A tryptophan on a beta strand is the landmark of this site, where it keeps company with a proline, a lysine and a helix rich in charged side chains. The target is F420H2 dehydrogenase subunit FpoO from unclassified Candidatus Methanoperedenaceae, possibly just one domain of it, and the binder is a 122-residue nanobody.

Target: MADCDLCGVGRPTLCPVKVHDPRVKTQYPAGTWRNLSEECLNSCYEANVSKIPSDAKKCDLCGTRDEAMYKVDVSVPTFGEPYSRAETRAICESCLAACEESYNRRQAEKEEGHHH

Starting nanobody: QVQLVESGGGLVQAGGSLRLSCAASGRTVYIETMGWFRQAPGKERDIVAAIDWYSGITYYADSVKGRFTISRDNAKNTVYLQMNSLKPEDTAVYYCNADYVYAGGSGYGESWGQGTQVTVSS

This is the structural model for those sequences.
Amino acid sequence: MADCDLCGVGRPTLCPVKVHDPRVKTQYPAGTWRNLSEECLNSCYEANVSKIPSDAKKCDLCGTRDEAMYKVDVSVPTFGEPYSRAETRAICESCLAACEESYNRRQAEKEEGHHH
Amino acid sequence: QVQLVESGGGLVQAGGSLRLSCAASGRTVYIETMGWFRQAPGKERDIVAAIDWYSGITYYADSVKGRFTISRDNAKNTVYLQMNSLKPEDTAVYYCNADYVYAGGSGYGESWGQGTQVTVSS
């Protein structure tokens, strides 16, 4: 079990997303893997459709400061009732595009498995 | 357990051409990026060319732009490197590289081929 890189919640299955962290020296082609819960991946997919701007300066997935940021709402567990709360993350356009690719791959795989 | 198998290397005269192939086999994966690196004796392994699998966007080292072309065959999980106008400084072991997401679950990986020798004589 590993933690989601966006909300910090532990999950047995995580969805890989390749992002470009400007602080990491990169071989070409550049990229660093992040792991997202399915819930957070879905939230990133929906945010890529709605494109609600964020005033945040840094992307919460790759760390870039050089792109427009968009709001992504995630659910973070709390100790007491209601046992979760919404928090807002800021994700750059490039990372939302990477999440869309991962989301589409995940959905296609589910549909293939479902036909049995 | 993804294996990359290179082919197409060899000895060629300067000005000649070679075509390298690299096929991914084994466990089913979704390729993210495939490409070629090279290493000459006593030097570090350097990028030559790469392709983002789904977008088709290609990347080339400056030293090979206009002479080398990378392409892919999605159905075969295979990448190709067409090397034209070869020069003695292109002499190196060429390595295929891929990163990918495993099908049927979670996880990602990276694989390297064993390398294929390209020798360009003057």

Residues are numbered sequentially along each chain, without an antibody numbering scheme. Every structure and every shift in binding here is a computed prediction, unchecked by experiment. Each step modifies the running best and is compared with it.

## Step 1: Y30I

Problem: In CDR1, the binder's Y30 rests against target R105 and E109 and hydrogen-bonds to E109. What does Y30I do?

Solution: It is expected to hurt badly, and no reliable complex emerges. Isoleucine has neither the ring nor the hydroxyl, so it probably suits this charged helix poorly.

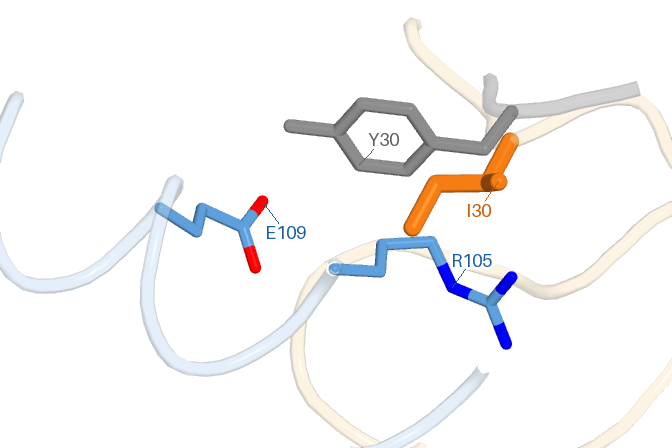
Y30I overlaid on the earlier pose near target R105 and E109, with the old side chain gray, the new one orange and target residues blue. Throughout, dashed lines are the polar contacts of just the one model drawn; a bond that most other predictions lack is treated as absent in the text.

## Step 2: E32D and G104Q

Problem: The binder's CDR1 residue E32 touches target W33 and forms a salt bridge with R105, but lies near the like-charged E101. In CDR3, G104 makes a backbone hydrogen bond to target E109. How do E32D and G104Q fare?

Solution: The pair is expected to help and becomes the running best. D32 still touches target W33 but now pairs with K18, while Q104 keeps the backbone bond. Binder R45 and I47 add backbone bonds to target Q27. Relief from charge repulsion is a plausible cause, though neither substitution is tested alone.

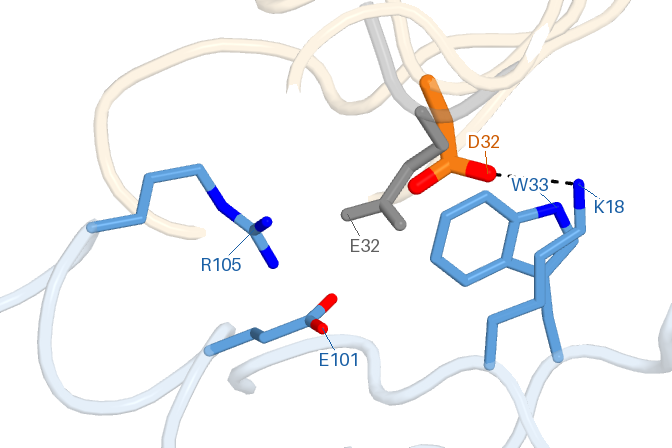
E32D among target K18, W33, E101 and R105.

## Step 3: G105W

Problem: The binder's G105, in CDR3, shares a backbone hydrogen bond with target L14. What follows from G105W?

Solution: This is expected to hurt severely, leaving the docking uncertain. In its present arrangement, the loop may lack room for a large ring.

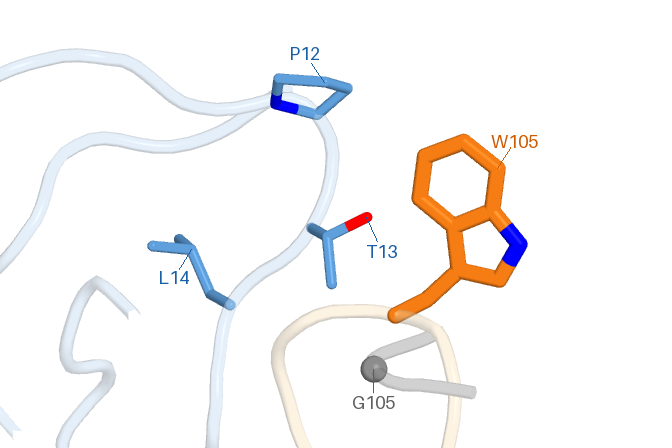
G105W overlaid on the earlier pose beside target P12, T13 and L14.

## Step 4: D99E and Q104D

Problem: The binder's CDR3 residue D99 forms a salt bridge with target K18 and touches W33, while Q104 bonds through its backbone to target E109. What about D99E with Q104D?

Solution: Together they are expected to hurt a great deal, and no dependable pose results. An extra acid near target E109 could be repelled, or the longer E99 could be misplaced.

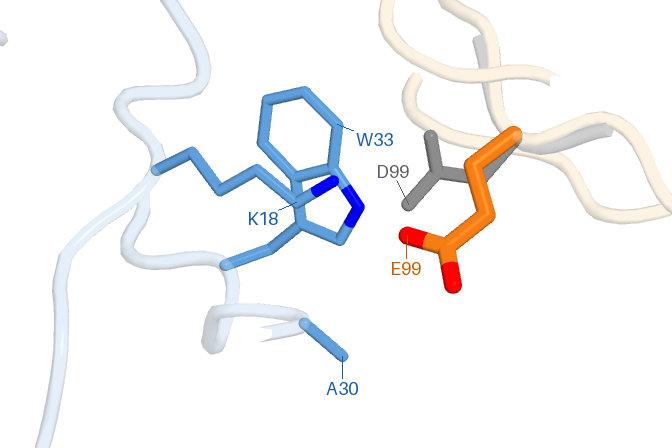
D99E overlaid on the earlier pose near target K18, A30 and W33.

## Step 5: V101A

Problem: V101, in the binder's CDR3, nestles against target P16, W33 and R105. How does V101A compare?

Solution: The smaller residue is expected to hurt sharply, with no trustworthy placement of the binder. Removing two methyl groups probably leaves a gap over the target's proline and tryptophan.

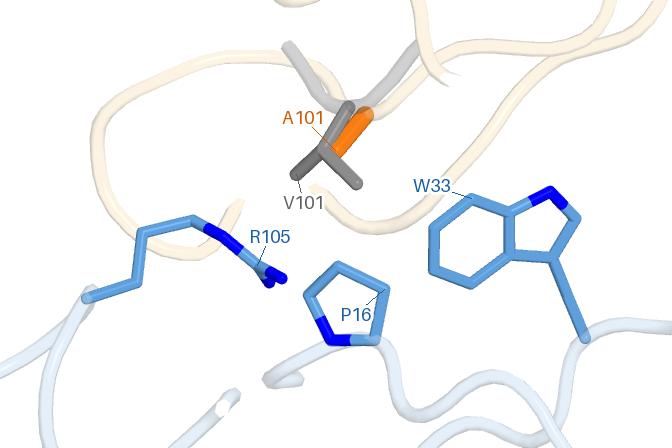
V101A with target P16, W33 and R105.

## Step 6: G105Y

Problem: Binder G105 still holds its backbone bond to target L14. What happens with G105Y?

Solution: Tyrosine is expected to hurt heavily, and the binding mode is unresolved. As in step 3, the loop in this design may be unable to accommodate an aromatic ring.

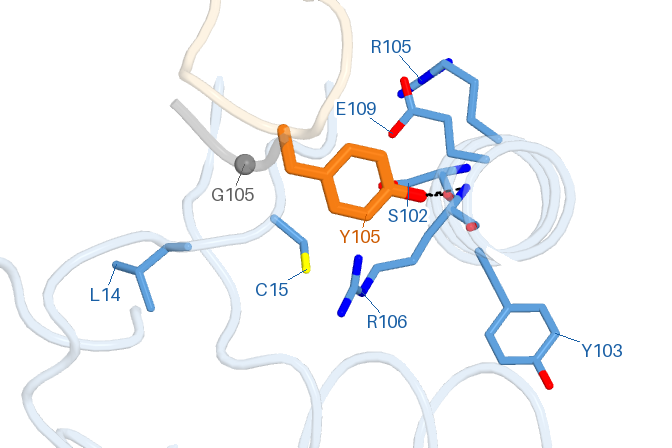
G105Y near target L14, S102, R105, R106 and E109.

## Step 7: Y30R and Q104G

Problem: Binder Y30 lies against target R105 and E109, and Q104 makes a backbone bond to E109. Where do Y30R and Q104G lead?

Solution: They are expected to hurt greatly and yield no credible pose. Glycine served at 104 in the starting design, so suspicion falls on the arginine, which may be repelled by target R105.

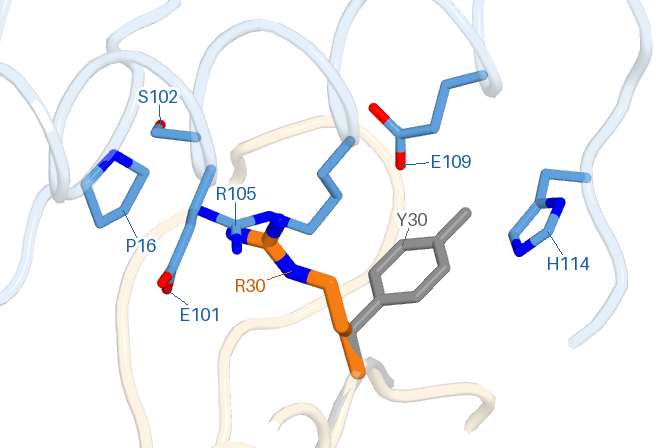
Y30R overlaid on the earlier pose near target E101, R105 and E109.

## Step 8: D32Y

Problem: The binder's D32 pairs with target K18 and touches W33. What is the effect of D32Y?

Solution: It is expected to hurt substantially. Y32 packs against target W33 and R105 and hydrogen-bonds to E101 and R105, but the salt bridge disappears, as do the backbone bonds from binder R45 and I47 to target Q27. The new contacts apparently cannot repay those losses.

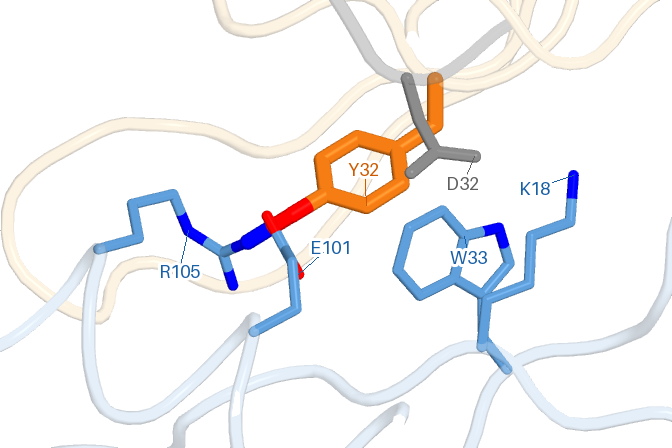
D32Y among target K18, W33, E101 and R105.

## Step 9: D32L

Problem: With binder D32 again set against target K18 and W33, what does D32L bring?

Solution: Leucine is expected to hurt badly too, and the pose becomes uncertain. It resembles aspartate in shape but has no charge, which suggests that the acid matters here.

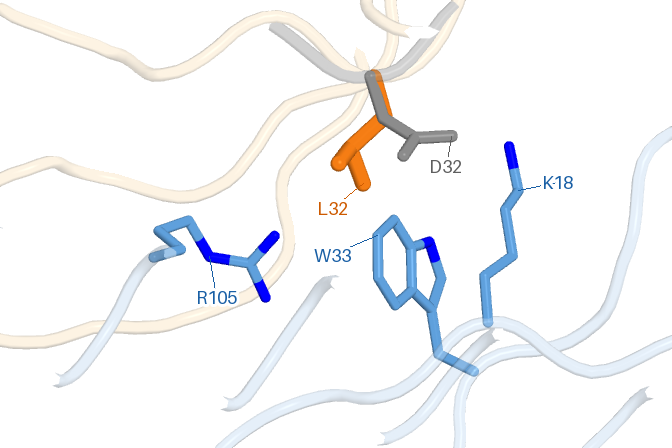
D32L overlaid on the earlier pose beside target K18, W33 and R105.

## Step 10: Y108K

Problem: Y108, in the binder's CDR3, lies on target P16 and W33. How does Y108K fare?

Solution: The swap is expected to hurt severely, with no reliable docking. Lysine probably cannot replace a flat ring on this surface, and it may bring positive charge near target K18 and R34.

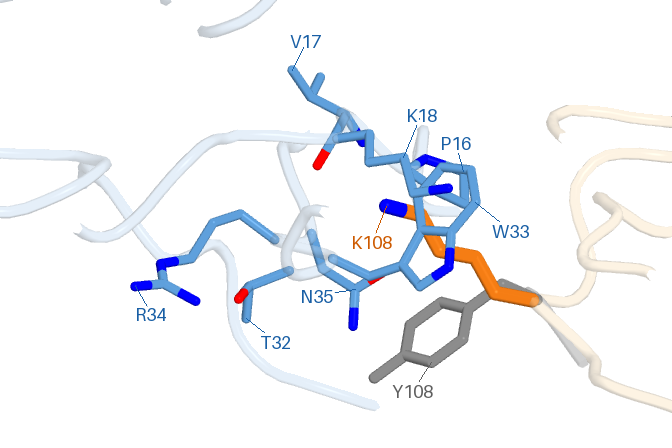
Y108K overlaid on the earlier pose near target P16, K18, W33 and R34.

## Step 11: T33V and Y59F

Problem: The binder's T33, in CDR1, hydrogen-bonds to target K18, and its Y59, in CDR2, leans on target Y28 and P29. What happens when T33V and Y59F each take away a hydroxyl?

Solution: Modest as they look, they are expected to hurt greatly, and no convincing complex forms. Valine cannot make the bond to target K18, which may be the cause, but Y59F could contribute.

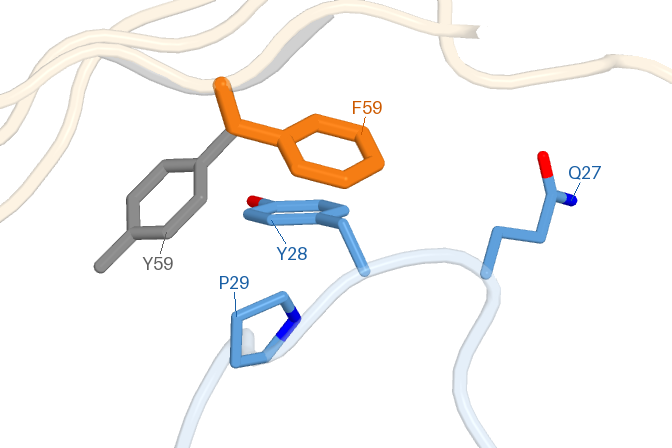
Y59F overlaid on the earlier pose beside target Q27, Y28 and P29.

## Step 12: Y30R and Y59M

Problem: Binder Y30 meets target R105 and E109, while Y59 meets target Y28 and P29. What comes of Y30R with Y59M?

Solution: This combination is expected to hurt heavily, leaving the binder without a clear position. Two rings give way to flexible chains, probably loosening the packing at both places.

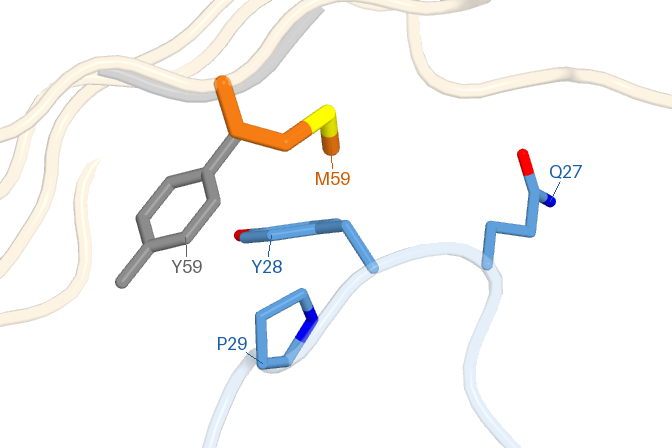
Y59M overlaid on the earlier pose beside target Q27, Y28 and P29.

## Step 13: D52E

Problem: D52, in the binder's CDR2, has no stable contact with the target. What does D52E change?

Solution: The substitution is expected to help, giving a new running best. E52 reaches target A30, presumably thanks to its extra methylene. Binder F37 gains contact with target Y28, Y59 with A30, and G107 forms a backbone bond with L14. Binder Y30 loses its packing and R45 its bond to target Q27, so the gain may reflect a wider resettling.

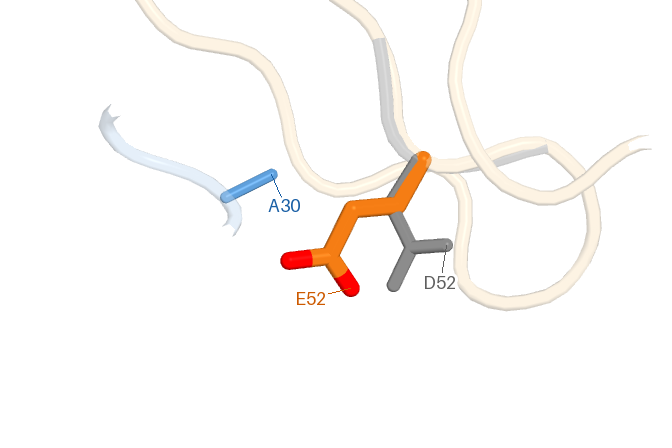
D52E beside target A30, with the old binder overlaid on the new pose.

## Step 14: D99Y and G105W

Problem: Binder D99 now touches and hydrogen-bonds to target W33, and G105 keeps its backbone bond to target L14. What do D99Y and G105W do together?

Solution: They are expected to help, and both enter the running best. Y99 packs against target Y28, T32 and W33. W105 spans target P16, W33, S102, R105, R106 and E109, hydrogen-bonding to S102 and, through backbone, to R106. Binder Y30 engages target E109 again, while T33 and Q104 lose their hydrogen bonds.

G105W alone was expected to hurt in step 3, so context evidently matters. Y99, E52 or both may let the loop settle where the ring fits.

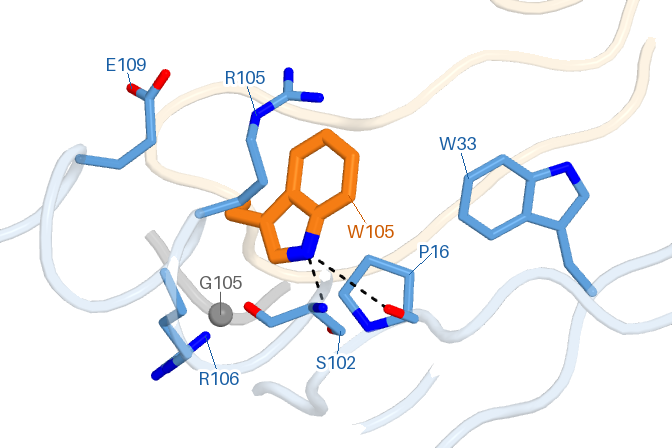
G105W among target P16, W33, S102, R105, R106 and E109, with the old binder overlaid on the new pose.

## Step 15: T58A and Q104G

Problem: The binder's CDR2 residue T58 makes no lasting target contact, and Q104 only grazes target R106, E109 and G113. How do T58A and Q104G compare?

Solution: They are expected to make little difference, so the running best stands. A58 still has no steady partner, while G104 makes backbone bonds to target R106 and E109. Neither original side chain seems important in this design.

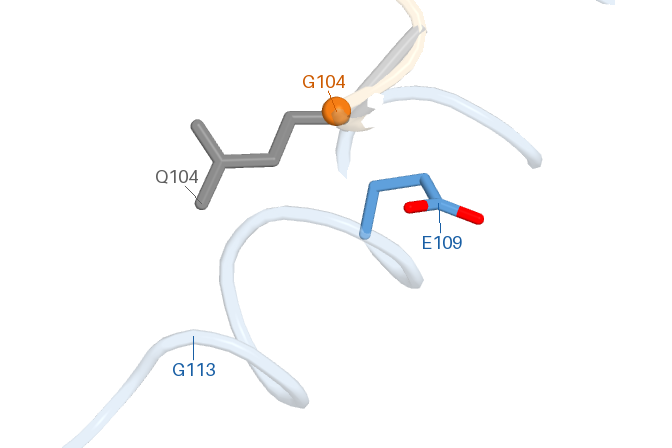
Q104G near target E109 and G113.

## Step 16: W105G and Y108F

Problem: Binder W105 bridges target P16, W33 and the helix. Y108 covers target P16 and W33 through N35, and hydrogen-bonds to the W33 backbone. What about W105G with Y108F?

Solution: The pair is expected to hurt. G105 recovers the backbone bond to target L14 but gives up the ring's broad packing. F108 gains a backbone bond to target N35 while losing P16 and the bond to W33, and binder Y30 releases target E109. Either substitution could contribute.

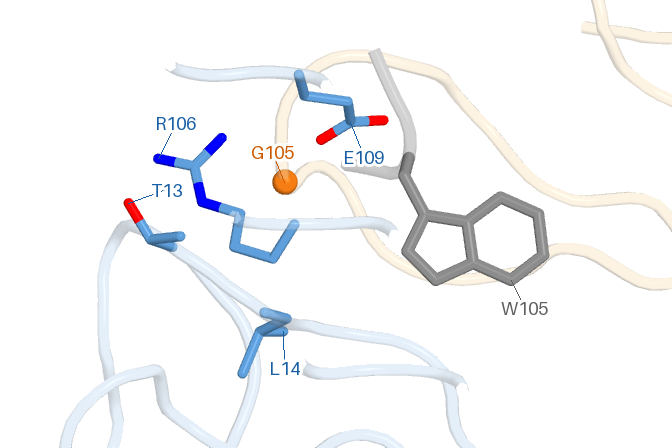
W105G near target T13, L14, R106 and E109, with the old binder overlaid on the new pose.

## Step 17: Q104G and W105G

Problem: Binder Q104 brushes the target helix, while W105 packs between that helix and target P16 and W33. What follows from Q104G with W105G?

Solution: These are expected to hurt sharply, and no firm pose is found. Q104G was tolerated in step 15, which points toward the missing tryptophan, although adjacent glycines may also slacken the loop.

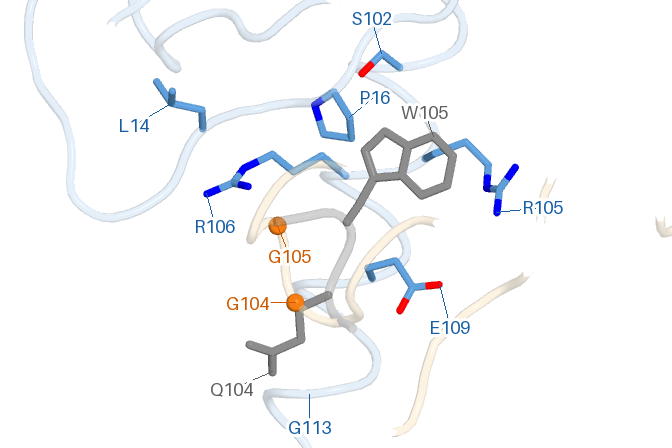
W105G and Q104G overlaid on the earlier pose near target P16, S102, R105, R106 and E109.

## Step 18: Y30R and Y59L

Problem: Binder Y30 touches and hydrogen-bonds to target E109, and Y59 rests on target P29 and A30. How do Y30R and Y59L fare?

Solution: They are expected to hurt badly, with the docking left in doubt. Every variant containing Y30R fares this way, consistent with a preference for tyrosine, though each also carries a second substitution.

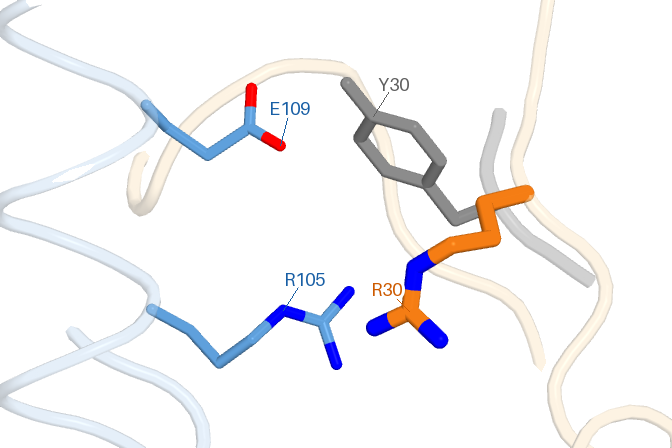
Y30R overlaid on the earlier pose beside target R105 and E109.

## What the target wants

The best design overall comes from step 14 and carries E32D, D52E, D99Y, G104Q and G105W. It is predicted to bind far better than the starting nanobody, with a confidently modelled interface.

Final nanobody: QVQLVESGGGLVQAGGSLRLSCAASGRTVYIDTMGWFRQAPGKERDIVAAIEWYSGITYYADSVKGRFTISRDNAKNTVYLQMNSLKPEDTAVYYCNAYYVYAQWSGYGESWGQGTQVTVSS

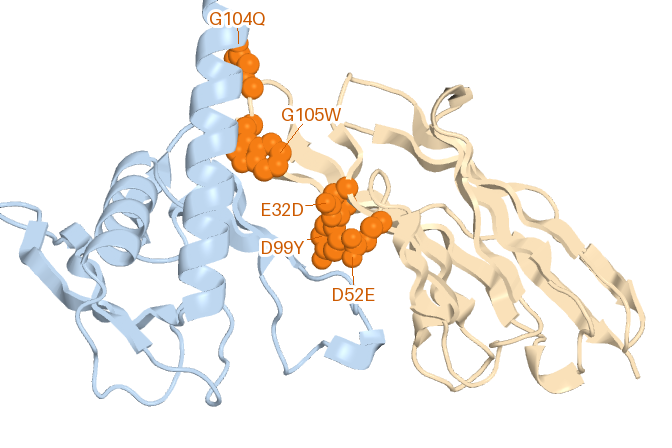
The final complex, with the target pale blue, the binder pale orange and side chains that differ from the start as orange spheres.

The predictions favor surrounding target W33 and its neighbors with binder Y99, V101, W105 and Y108: three aromatic rings and a compact, branched hydrophobe. Tryptophan at 105 also reaches the target helix, but is favored only in the design that has Y99 and E52.

Around that core, the predictions favor a short acid at binder position 32 for target K18, and tyrosine at 30 for target E109. Binder E52 and Y59, with framework F37 and I47, cover the target stretch from Q27 to A30. Positions 58 and 104 appear more forgiving, at least of alanine and glycine respectively.

The predictions argue against uncharged replacements at binder position 32, isoleucine at 30, alanine at 101 and lysine at 108. Arginine at 30, replacing Y59, removing W105, T33V, and D99E with Q104D also look unfavorable, though that evidence comes only from paired substitutions.